Biochemist: The site on this retrotransposon gag domain-containing protein mixes helical leucines and a tyrosine with lysines and acidic side chains. How does a minibinder cover the greasy part without stranding a charge?

The target sequence is: MEHAPKMDWTTDNPAESFKLFSQRIELYFKAKKVPTAEQTTHILLQVGEEGLRRYNSWTLTDDDEQTPAAILKRFREQLEPSENFRVARLKLMAFRQGPSESLDNFVNKCKLQAIKCDFSTEETNERIIELIIANTTDADYQKNLLSQKQVA

The starting binder is: MSEEEEEERERERREIVEEKNRLLRLIERVYRRRRRSRRGRREREEALERLEAAVTLGPWLFESFKRGVISYEKAKKIFERLIKIYEAQA

Computed backbone of the complex, before any changes:
Amino acid sequence: MEHAPKMDWTTDNPAESFKLFSQRIELYFKAKKVPTAEQTTHILLQVGEEGLRRYNSWTLTDDDEQTPAAILKRFREQLEPSENFRVARLKLMAFRQGPSESLDNFVNKCKLQAIKCDFSTEETNERIIELIIANTTDADYQKNLLSQKQVA
Amino acid sequence: MSEEEEEERERERREIVEEKNRLLRLIERVYRRRRRSRRGRREREEALERLEAAVTLGPWLFESFKRGVISYEKAKKIFERLIKIYEAQA
């Protein structure tokens, strides 16, 4: 505990990395007896340029949102995967064509849900085709899509 | 190519440099006070070491502002908060 921990933004899972950083910097504050007022200085320094860029994007009202604990909490909340995009992907993967649902309505429903999923444009097209193939009840359409993808 | 926009940016830089310099002078004052404290040697050394973060942060924030990482208004608020923190200890 001789040095304050530094946040690593380059990992595959920054949310988990920040949980570990937050635990370690709080232990550092206890071990070094860093006064609460000075803890903000250490946090801003140790989150680095990417952390500072994120901090800059925040709309802060005054006092209560700028305590050391509040800043750490705000980072954790920002770094948890948006429930919208993660939930949207799970919802999309679970979509099935209803027994009275037209193919066009099913396809449009999938496209609208995919917009929420934060895919790249190319990835969006591929994922939608794969989902339709897997989850449509229209066997003729399914065959048609599979033969088109093969020949293209 | 607006002279008015360039003059505004230059004013903003001068203000942020002044805030950075004010913070650093304040940290130097806190440093001298902690060096003279009648605490035990270990406690005194640890208190001085904690100031290293503040000495590093000020210039780094100014460079971050110059690179556009933080806005003028956010940089100003951060420096004002840091100045208040260390004024209480000077």
């Amino acid at each position: 505990m001789e040095h304050a921990p530094k946040m690593d933004w380059t990992t595959d899972n920054p949310a988990e990395s920040f949980k570990l950083f937050s635990q370690r910097i709080e232990l550092y504050f206890k071990a070094k007896k860093v006064p609460t007022a000075e803890q903000t200085t250490h946090i801003l320094l140790q989150v680095g340029e990417e952390g500072l860029r994120r901090y800059n994007s925040w709309t802060l009202t005054d006092d209560d949102e700028q305590t050391p604990a509040a800043i750490l909490k705000r980072f954790r909340e920002q770094l948890e995967p948006s429930e919208n995009f993660r939930v949207a992907r799970l919802k999309l993967m679970a979509f099935r064509q209803g027994p009275s649902e037209s193919l066009d309505n099913f396809v449009n429903k999938c496209k609208l849900q995919a917009i929420k999923c934060d895919f790249s444009t190319e990835e969006t097209n591929e994922r939608i085709i794969e989902l339709i193939i897997a989850n449509t009840t229209d066997a003729d359409y399914q065959k048609n899509l599979l033969s088109q993808k093969q020949v293209a | 190519m607006s002279e008015e926009e360039e003059e505004e940016r230059e004013r903003e830089r001068r203000e942020i440099v002044e805030e950075k310099n004010r913070l650093l002078r304040l940290i130097e004052r806190v440093y001298r006070r902690r060096r003279r404290s009648r605490r035990g040697r270990r406690e005194r050394e640890e208190a001085l070491e904690r100031l290293e973060a503040a000495v590093t942060l000020g210039p780094w924030l100014f460079e971050s502002f110059k690179r556009g990482v933080i806005s003028y208004e956010k940089a100003k608020k951060i420096f004002e908060r840091l100045i208040k923190i260390y004024e209480a200890q000077a």

Structural biologist: The binder lays its second and third helices, and the loop between them, across the site. All structures here are computed, and each effect reflects a model's assessment of the interface rather than a measurement. Every mutant is compared with the parent sequence, meaning the best design so far.

Biochemist: What does L57N/L61I/R67E do in the second helix?

Structural biologist: Predicted affinity falls steeply, and the model cannot place the binder reliably. In the parent sequence, Leu57 sits against target Thr41, Leu44 and Leu45, Leu61 touches target Leu52, and Arg67 pairs with target Glu49. A polar amide among leucines and an acid facing an acid both look costly, but the edits cannot be judged separately.

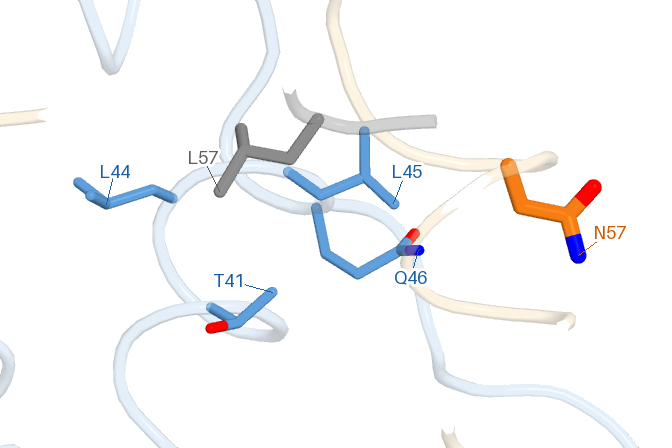
L57N overlaid on the earlier pose near target Thr41, Leu44 and Leu45, with the old side chain gray, the new one orange and target residues blue. Each close-up shows one of several predicted models, with close polar atoms joined by dashes; the discussion ignores those that don't recur across predictions.

Biochemist: And I70L, in the loop?

Structural biologist: It comes out behind in the prediction. Either isomer touches target Leu52 and Asn56, so the contacts don't explain the loss.

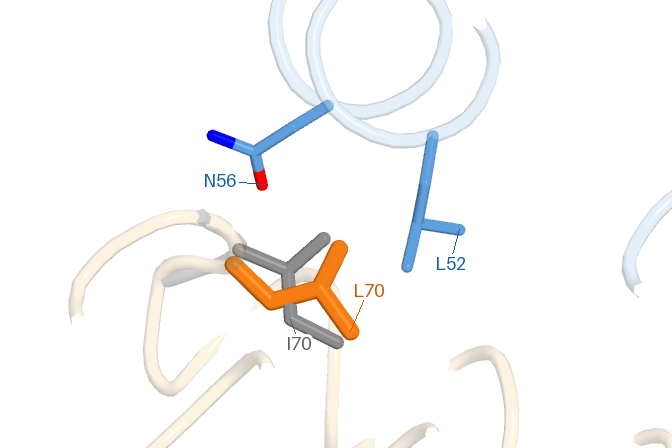
I70L beside target Leu52 and Asn56.

Biochemist: What about the same swap in the third helix, I78L?

Structural biologist: Predicted affinity falls. The side chain leaves target Tyr55 for target Leu44, binder Leu57 loses its contact with that leucine, and a hydrogen bond from binder Ser71 to target Asn56 disappears. Moving the branch point seems to disturb the neighbours' fit.

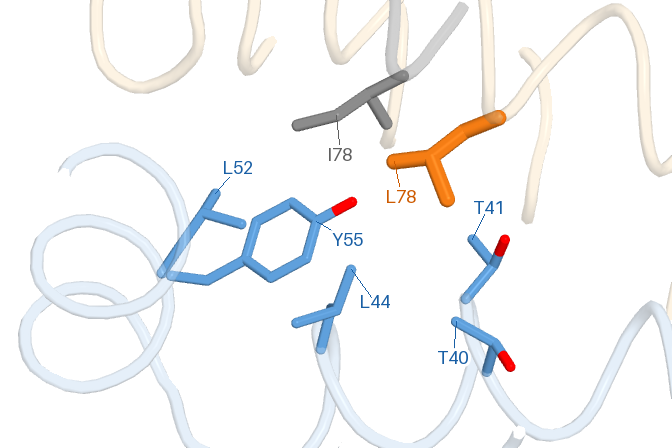
I78L among target Thr41, Leu44 and Tyr55.

Biochemist: Suppose it comes with two other edits, as S71P/I78L/Q89M.

Structural biologist: That mutant comes out far behind in the prediction, with no dependable pose. Binder Ser71 normally hydrogen-bonds to target Asn56 through both backbone and side chain, and binder Gln89 bonds to target Glu38. Proline has neither a backbone NH nor a hydroxyl, and methionine cannot stand in for an amide. Those losses may add to the cost of I78L.

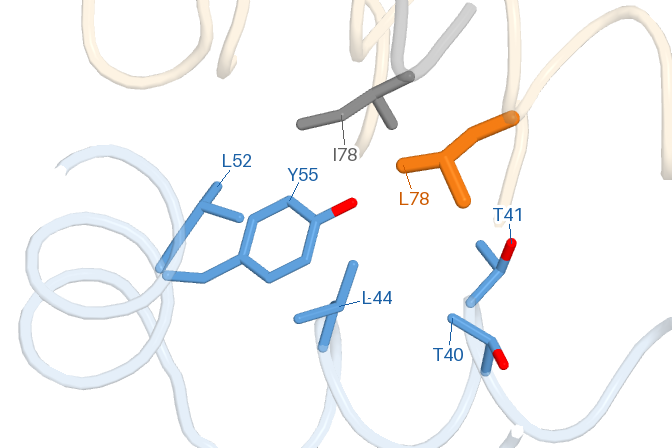
I78L with target Thr41, Leu44 and Tyr55 nearby.

Biochemist: How does V69E fare in the loop?

Structural biologist: Predicted affinity drops sharply, leaving the binding mode uncertain. Val69 rests against target Glu49, Leu52 and Arg53. Trading that packing for a carboxylate near an acid may be too costly in this parent sequence.

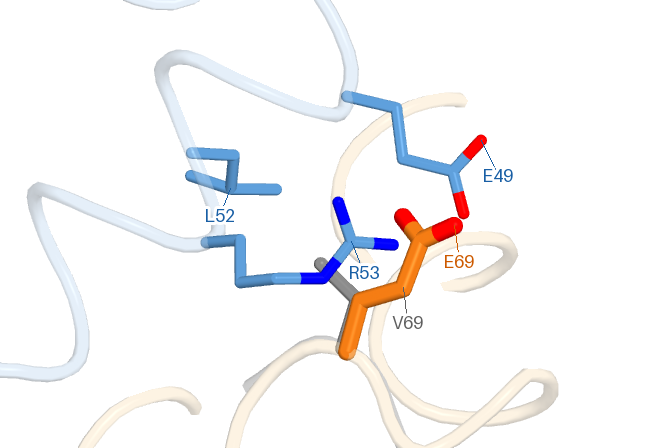
V69E overlaid on the earlier pose beside target Glu49, Leu52 and Arg53.

Biochemist: What happens with W60E, in the second helix?

Structural biologist: Predicted affinity falls. Trp60 spreads over target Leu45, Gly48, Glu49 and Leu52, whereas glutamate forms a salt bridge to target Lys6. Binder Ala53, Thr56 and Leu57 also lose contacts. An ion pair apparently cannot repay the loss of a broad nonpolar face.

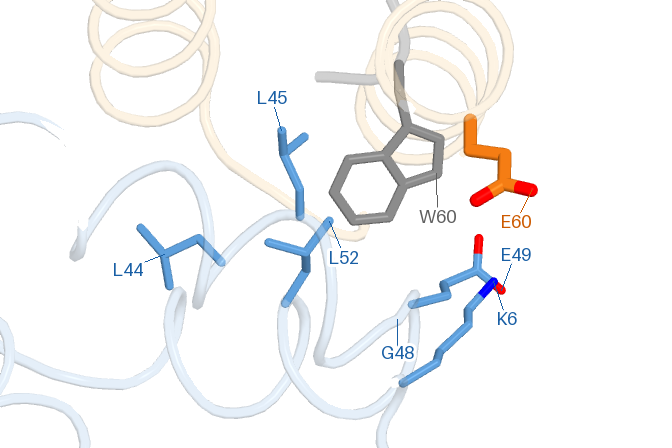
W60E with target Lys6, Leu45, Glu49 and Leu52.

Biochemist: And S71K, back in the loop?

Structural biologist: The mutant comes out behind in the prediction. The backbone bond to target Asn56 survives, but lysine merely leans on that residue where the serine hydroxyl bonded to it. Despite some new packing elsewhere, the small hydroxyl seems the better partner.

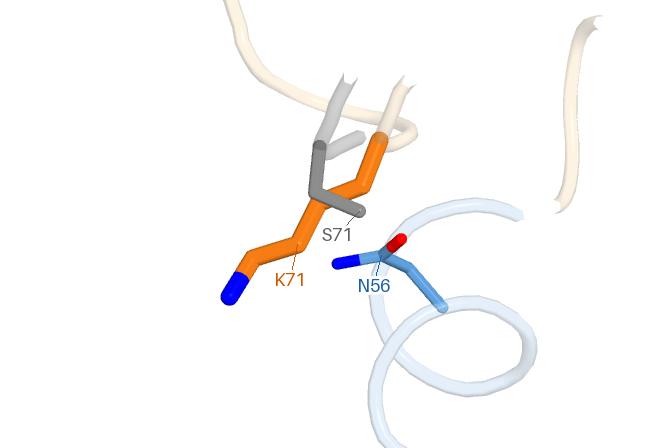
S71K next to target Asn56.

Biochemist: What does R50Y/T56V/W60S do to the second helix?

Structural biologist: Predicted affinity falls, and the binder shifts position. None of the new side chains keeps a stable contact. Arg50 loses its salt bridge to target Glu38, its bond to the backbone of target Lys32, and its packing against target Val34 and Pro35. The cover that Thr56 and Trp60 give target Leu45 goes too, so no single edit can take the blame.

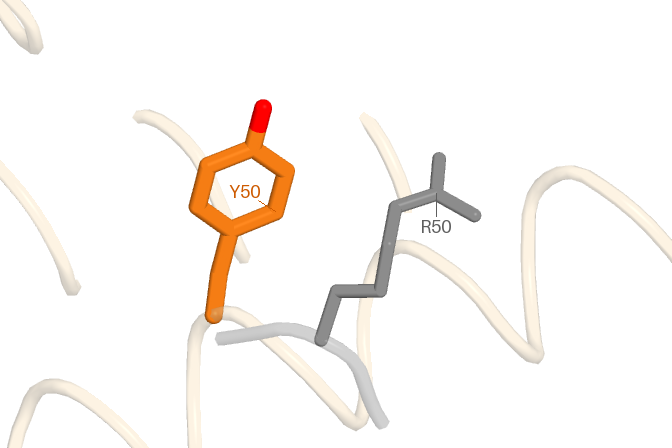
R50Y, with the old binder overlaid on the new pose and no target residue near enough to draw.

Biochemist: Then what about R50M alone?

Structural biologist: It comes out far behind in the prediction, and no trustworthy pose emerges. Methionine offers a long chain but no guanidinium for the salt bridge or backbone bond, which suggests that arginine's polar tip matters.

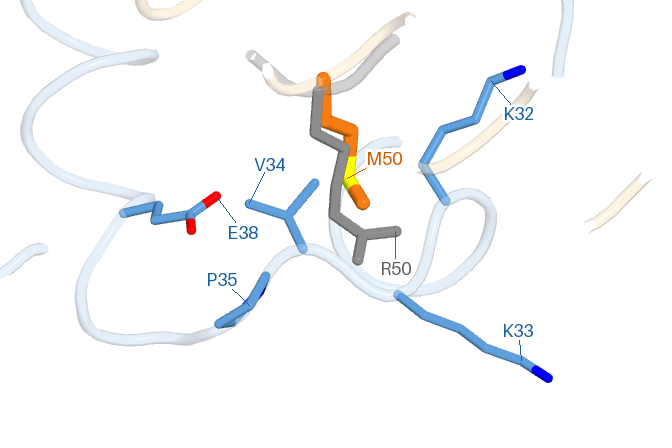
R50M near target Lys32, Val34, Pro35 and Glu38.

Biochemist: How about I85H, late in the third helix?

Structural biologist: Predicted affinity rises, and the edit joins the parent sequence. Isoleucine touches only target Ala37; histidine also reaches target Pro35 and Glu38, hydrogen-bonding to the latter. A ring that both packs and bonds plausibly suits this polar edge. The surrounding charges rearrange too: binder Glu46 and Glu49 pair with target Lys33 and Lys32 respectively, while binder Arg34 lets go of target Glu38.

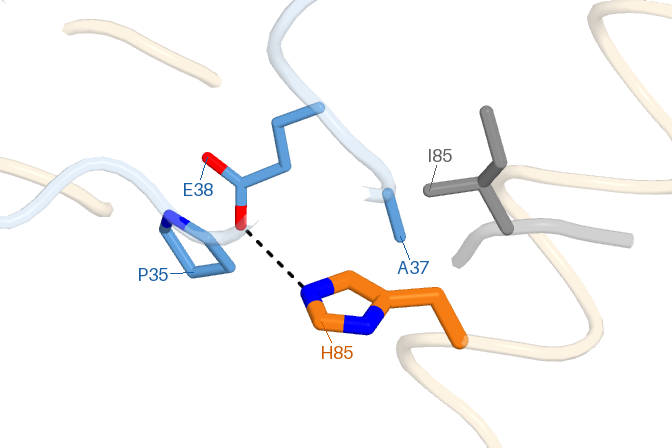
I85H beside target Pro35, Ala37 and Glu38.

Biochemist: On that background, what does W60M do?

Structural biologist: There is a large fall in predicted affinity. Trp60 now spans target Thr41, Leu44, Leu45 and Leu52, and methionine keeps only Leu45. Binder His85 loses its hydrogen bond as well. Being nonpolar is apparently not enough, and the breadth of the indole seems to count.

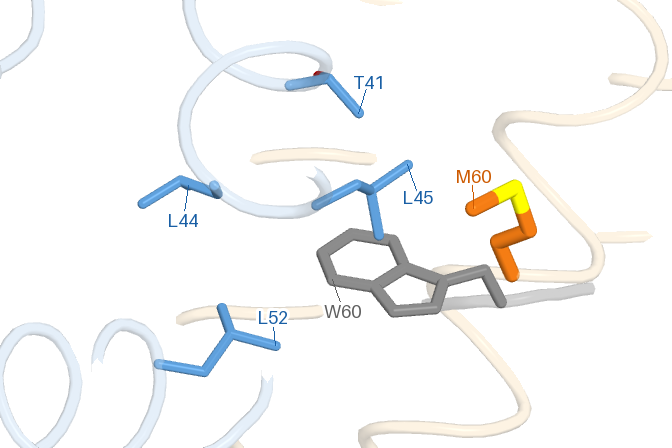
W60M facing target Thr41, Leu44, Leu45 and Leu52.

Biochemist: And V69E with His85 in place?

Structural biologist: This time it comes out ahead in the prediction and is carried forward. Glu69 still touches target Leu52, but lies close to the like charge of target Glu49, whose salt bridge to binder Arg67 is lost. Those contacts don't explain a gain. It may come from resettling elsewhere, as binder Leu57, Leu61 and Ile78 pick up target Glu38, Thr41 and Thr40 respectively. Only I85H separates the two V69E mutants, so the edit's effect depends on its background.

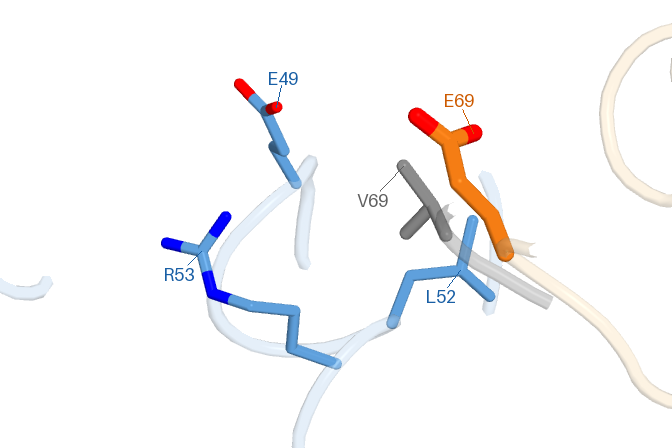
V69E near target Glu49, Leu52 and Arg53.

Biochemist: What about L61Q, in the second helix?

Structural biologist: Predicted affinity falls a long way. Leu61 lies against target Thr41, while glutamine ends up by target Leu52. A polar amide is probably poorly compensated on this largely nonpolar surface.

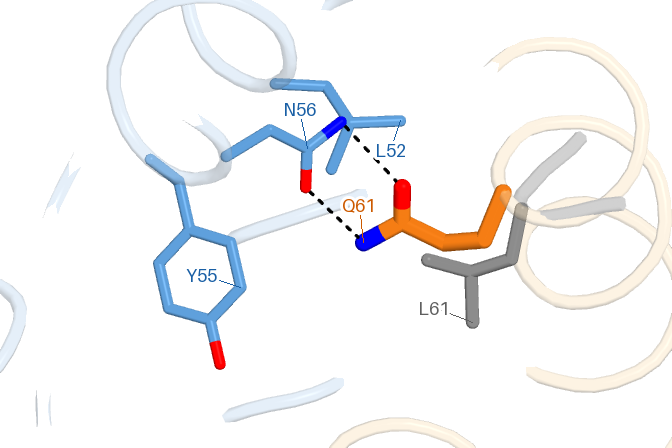
L61Q near target Leu52, Tyr55 and Asn56, with the old binder overlaid on the new pose.

Biochemist: How does R50E/K74R/R81L fare, across both helices?

Structural biologist: It lands far behind in the prediction, without a credible pose. In the parent sequence, Arg50 rests on target Lys33, and Arg81 only grazes target Ala37 and Asp63. Lys74 lies along target Tyr55, Asn56 and Leu60 and bonds to the backbone of target Asn56 and Trp58. A wider guanidinium might not fit there, but either of the other edits could be responsible.

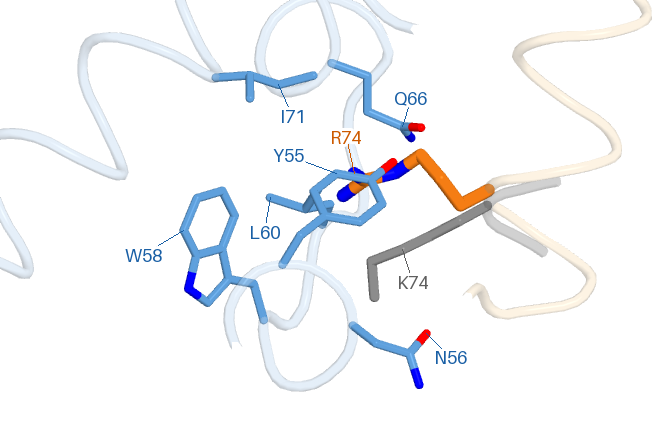
K74R overlaid on the earlier pose near target Tyr55, Asn56, Trp58 and Leu60.

Biochemist: And K77R, in the third helix?

Structural biologist: Predicted affinity is essentially unchanged, so the parent sequence stays. Arginine keeps lysine's salt bridge to target Asp63 and gives up its contact with target Gln66. Either cation seems to serve.

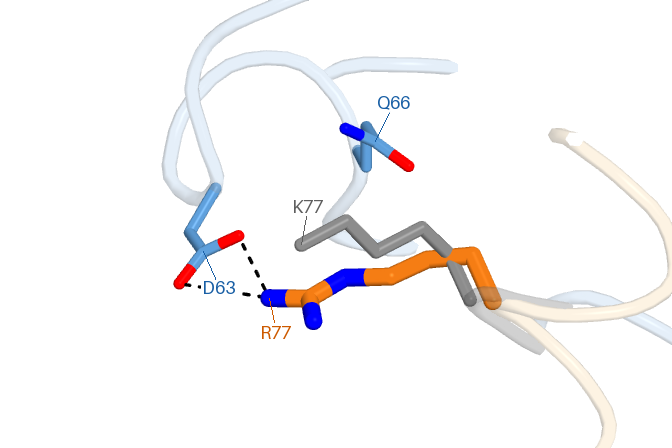
K77R beside target Asp63 and Gln66.

Biochemist: What does R50I do?

Structural biologist: Predicted affinity falls heavily. The short, branched side chain makes no lasting contact where arginine reaches target Lys33. Binder Arg42 also ends up near that lysine's like charge, and binder Ile78 loses target Thr40. Arg50 may help seat the whole binder, even without its original salt bridge.

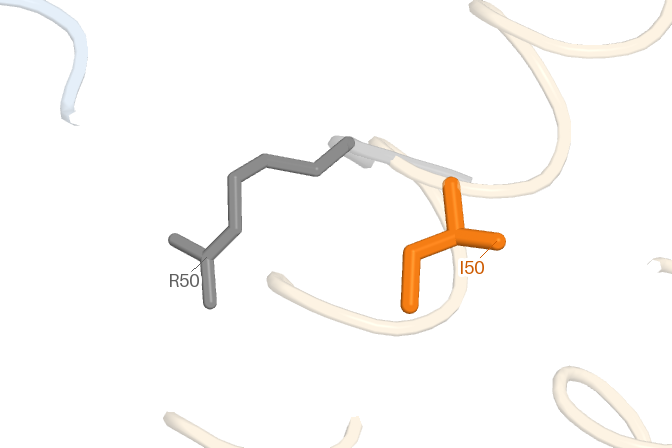
R50I, with the old binder overlaid on the new pose and no target residue within drawing range.

Biochemist: What about S64V/I70L/K77R?

Structural biologist: It comes out ahead in the prediction, and all three edits are kept. Val64, in the second helix, packs against target Leu52, which serine scarcely reaches. Residue 70 moves from that leucine to target Tyr55, and Arg77 touches target Gln66 without the salt bridge to target Asp63. K77R alone is neutral and I70L loses on an earlier background, so valine's added nonpolar surface is an appealing explanation, but no mutant isolates it.

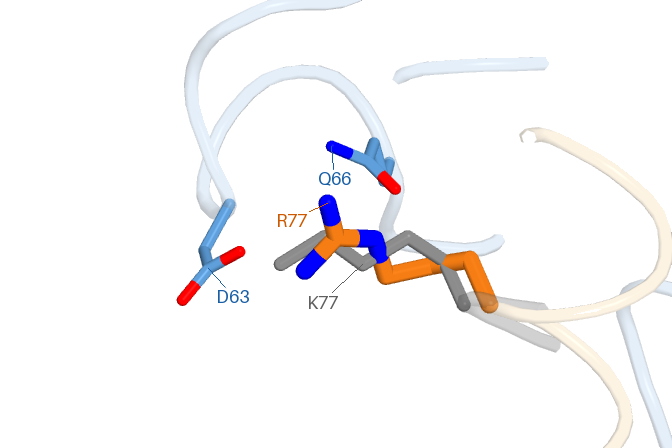
K77R with target Asp63 and Gln66.

Biochemist: Which design is best overall?

Structural biologist: That last mutant, which carries S64V/V69E/I70L/K77R/I85H relative to the start. Its predicted affinity is far higher, and its interface is modelled with confidence.

Its sequence is: MSEEEEEERERERREIVEEKNRLLRLIERVYRRRRRSRRGRREREEALERLEAAVTLGPWLFEVFKRGELSYEKAKRIFERLIKHYEAQA

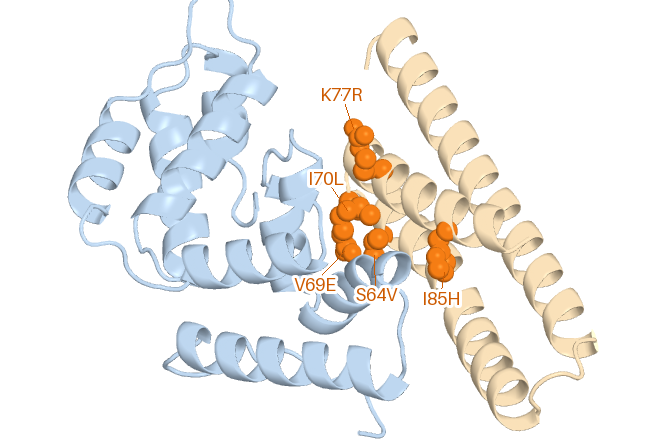
The whole final complex, with the target pale blue, the binder pale orange and side chains that differ from the start as orange spheres.

Biochemist: So what does this target want from a binder?

Structural biologist: The predictions favor a nonpolar centre with a broad aromatic in it. Binder Trp60 covers target Thr41, Leu44, Leu45 and Leu52, flanked by Leu57 and Leu61 on target Thr41. Binder Val64 and Leu70 extend the cover over target Leu52 and Tyr55, though their merit is seen only in combination. At binder position 78, isoleucine is preferred to leucine.

Around that centre, they favor polar groups with the right reach. On the binder, that means serine at 71 by target Asn56, lysine at 74 against the target backbone, arginine at 50 by target Lys33, and histidine at 85 over target Pro35 and Ala37. In the final model, binder Tyr86 supplies the hydrogen bond to target Glu38, while binder Glu46 and Arg81 pair with target Lys33 and Asp63. Binder position 77 accepts lysine or arginine.

They argue against shrinking Trp60, putting polar side chains in the centre, or replacing Arg50 with a nonpolar residue. Glutamate at binder position 69 is favored only once His85 is present, so an edit near the target's charges needs judging afresh in each parent sequence.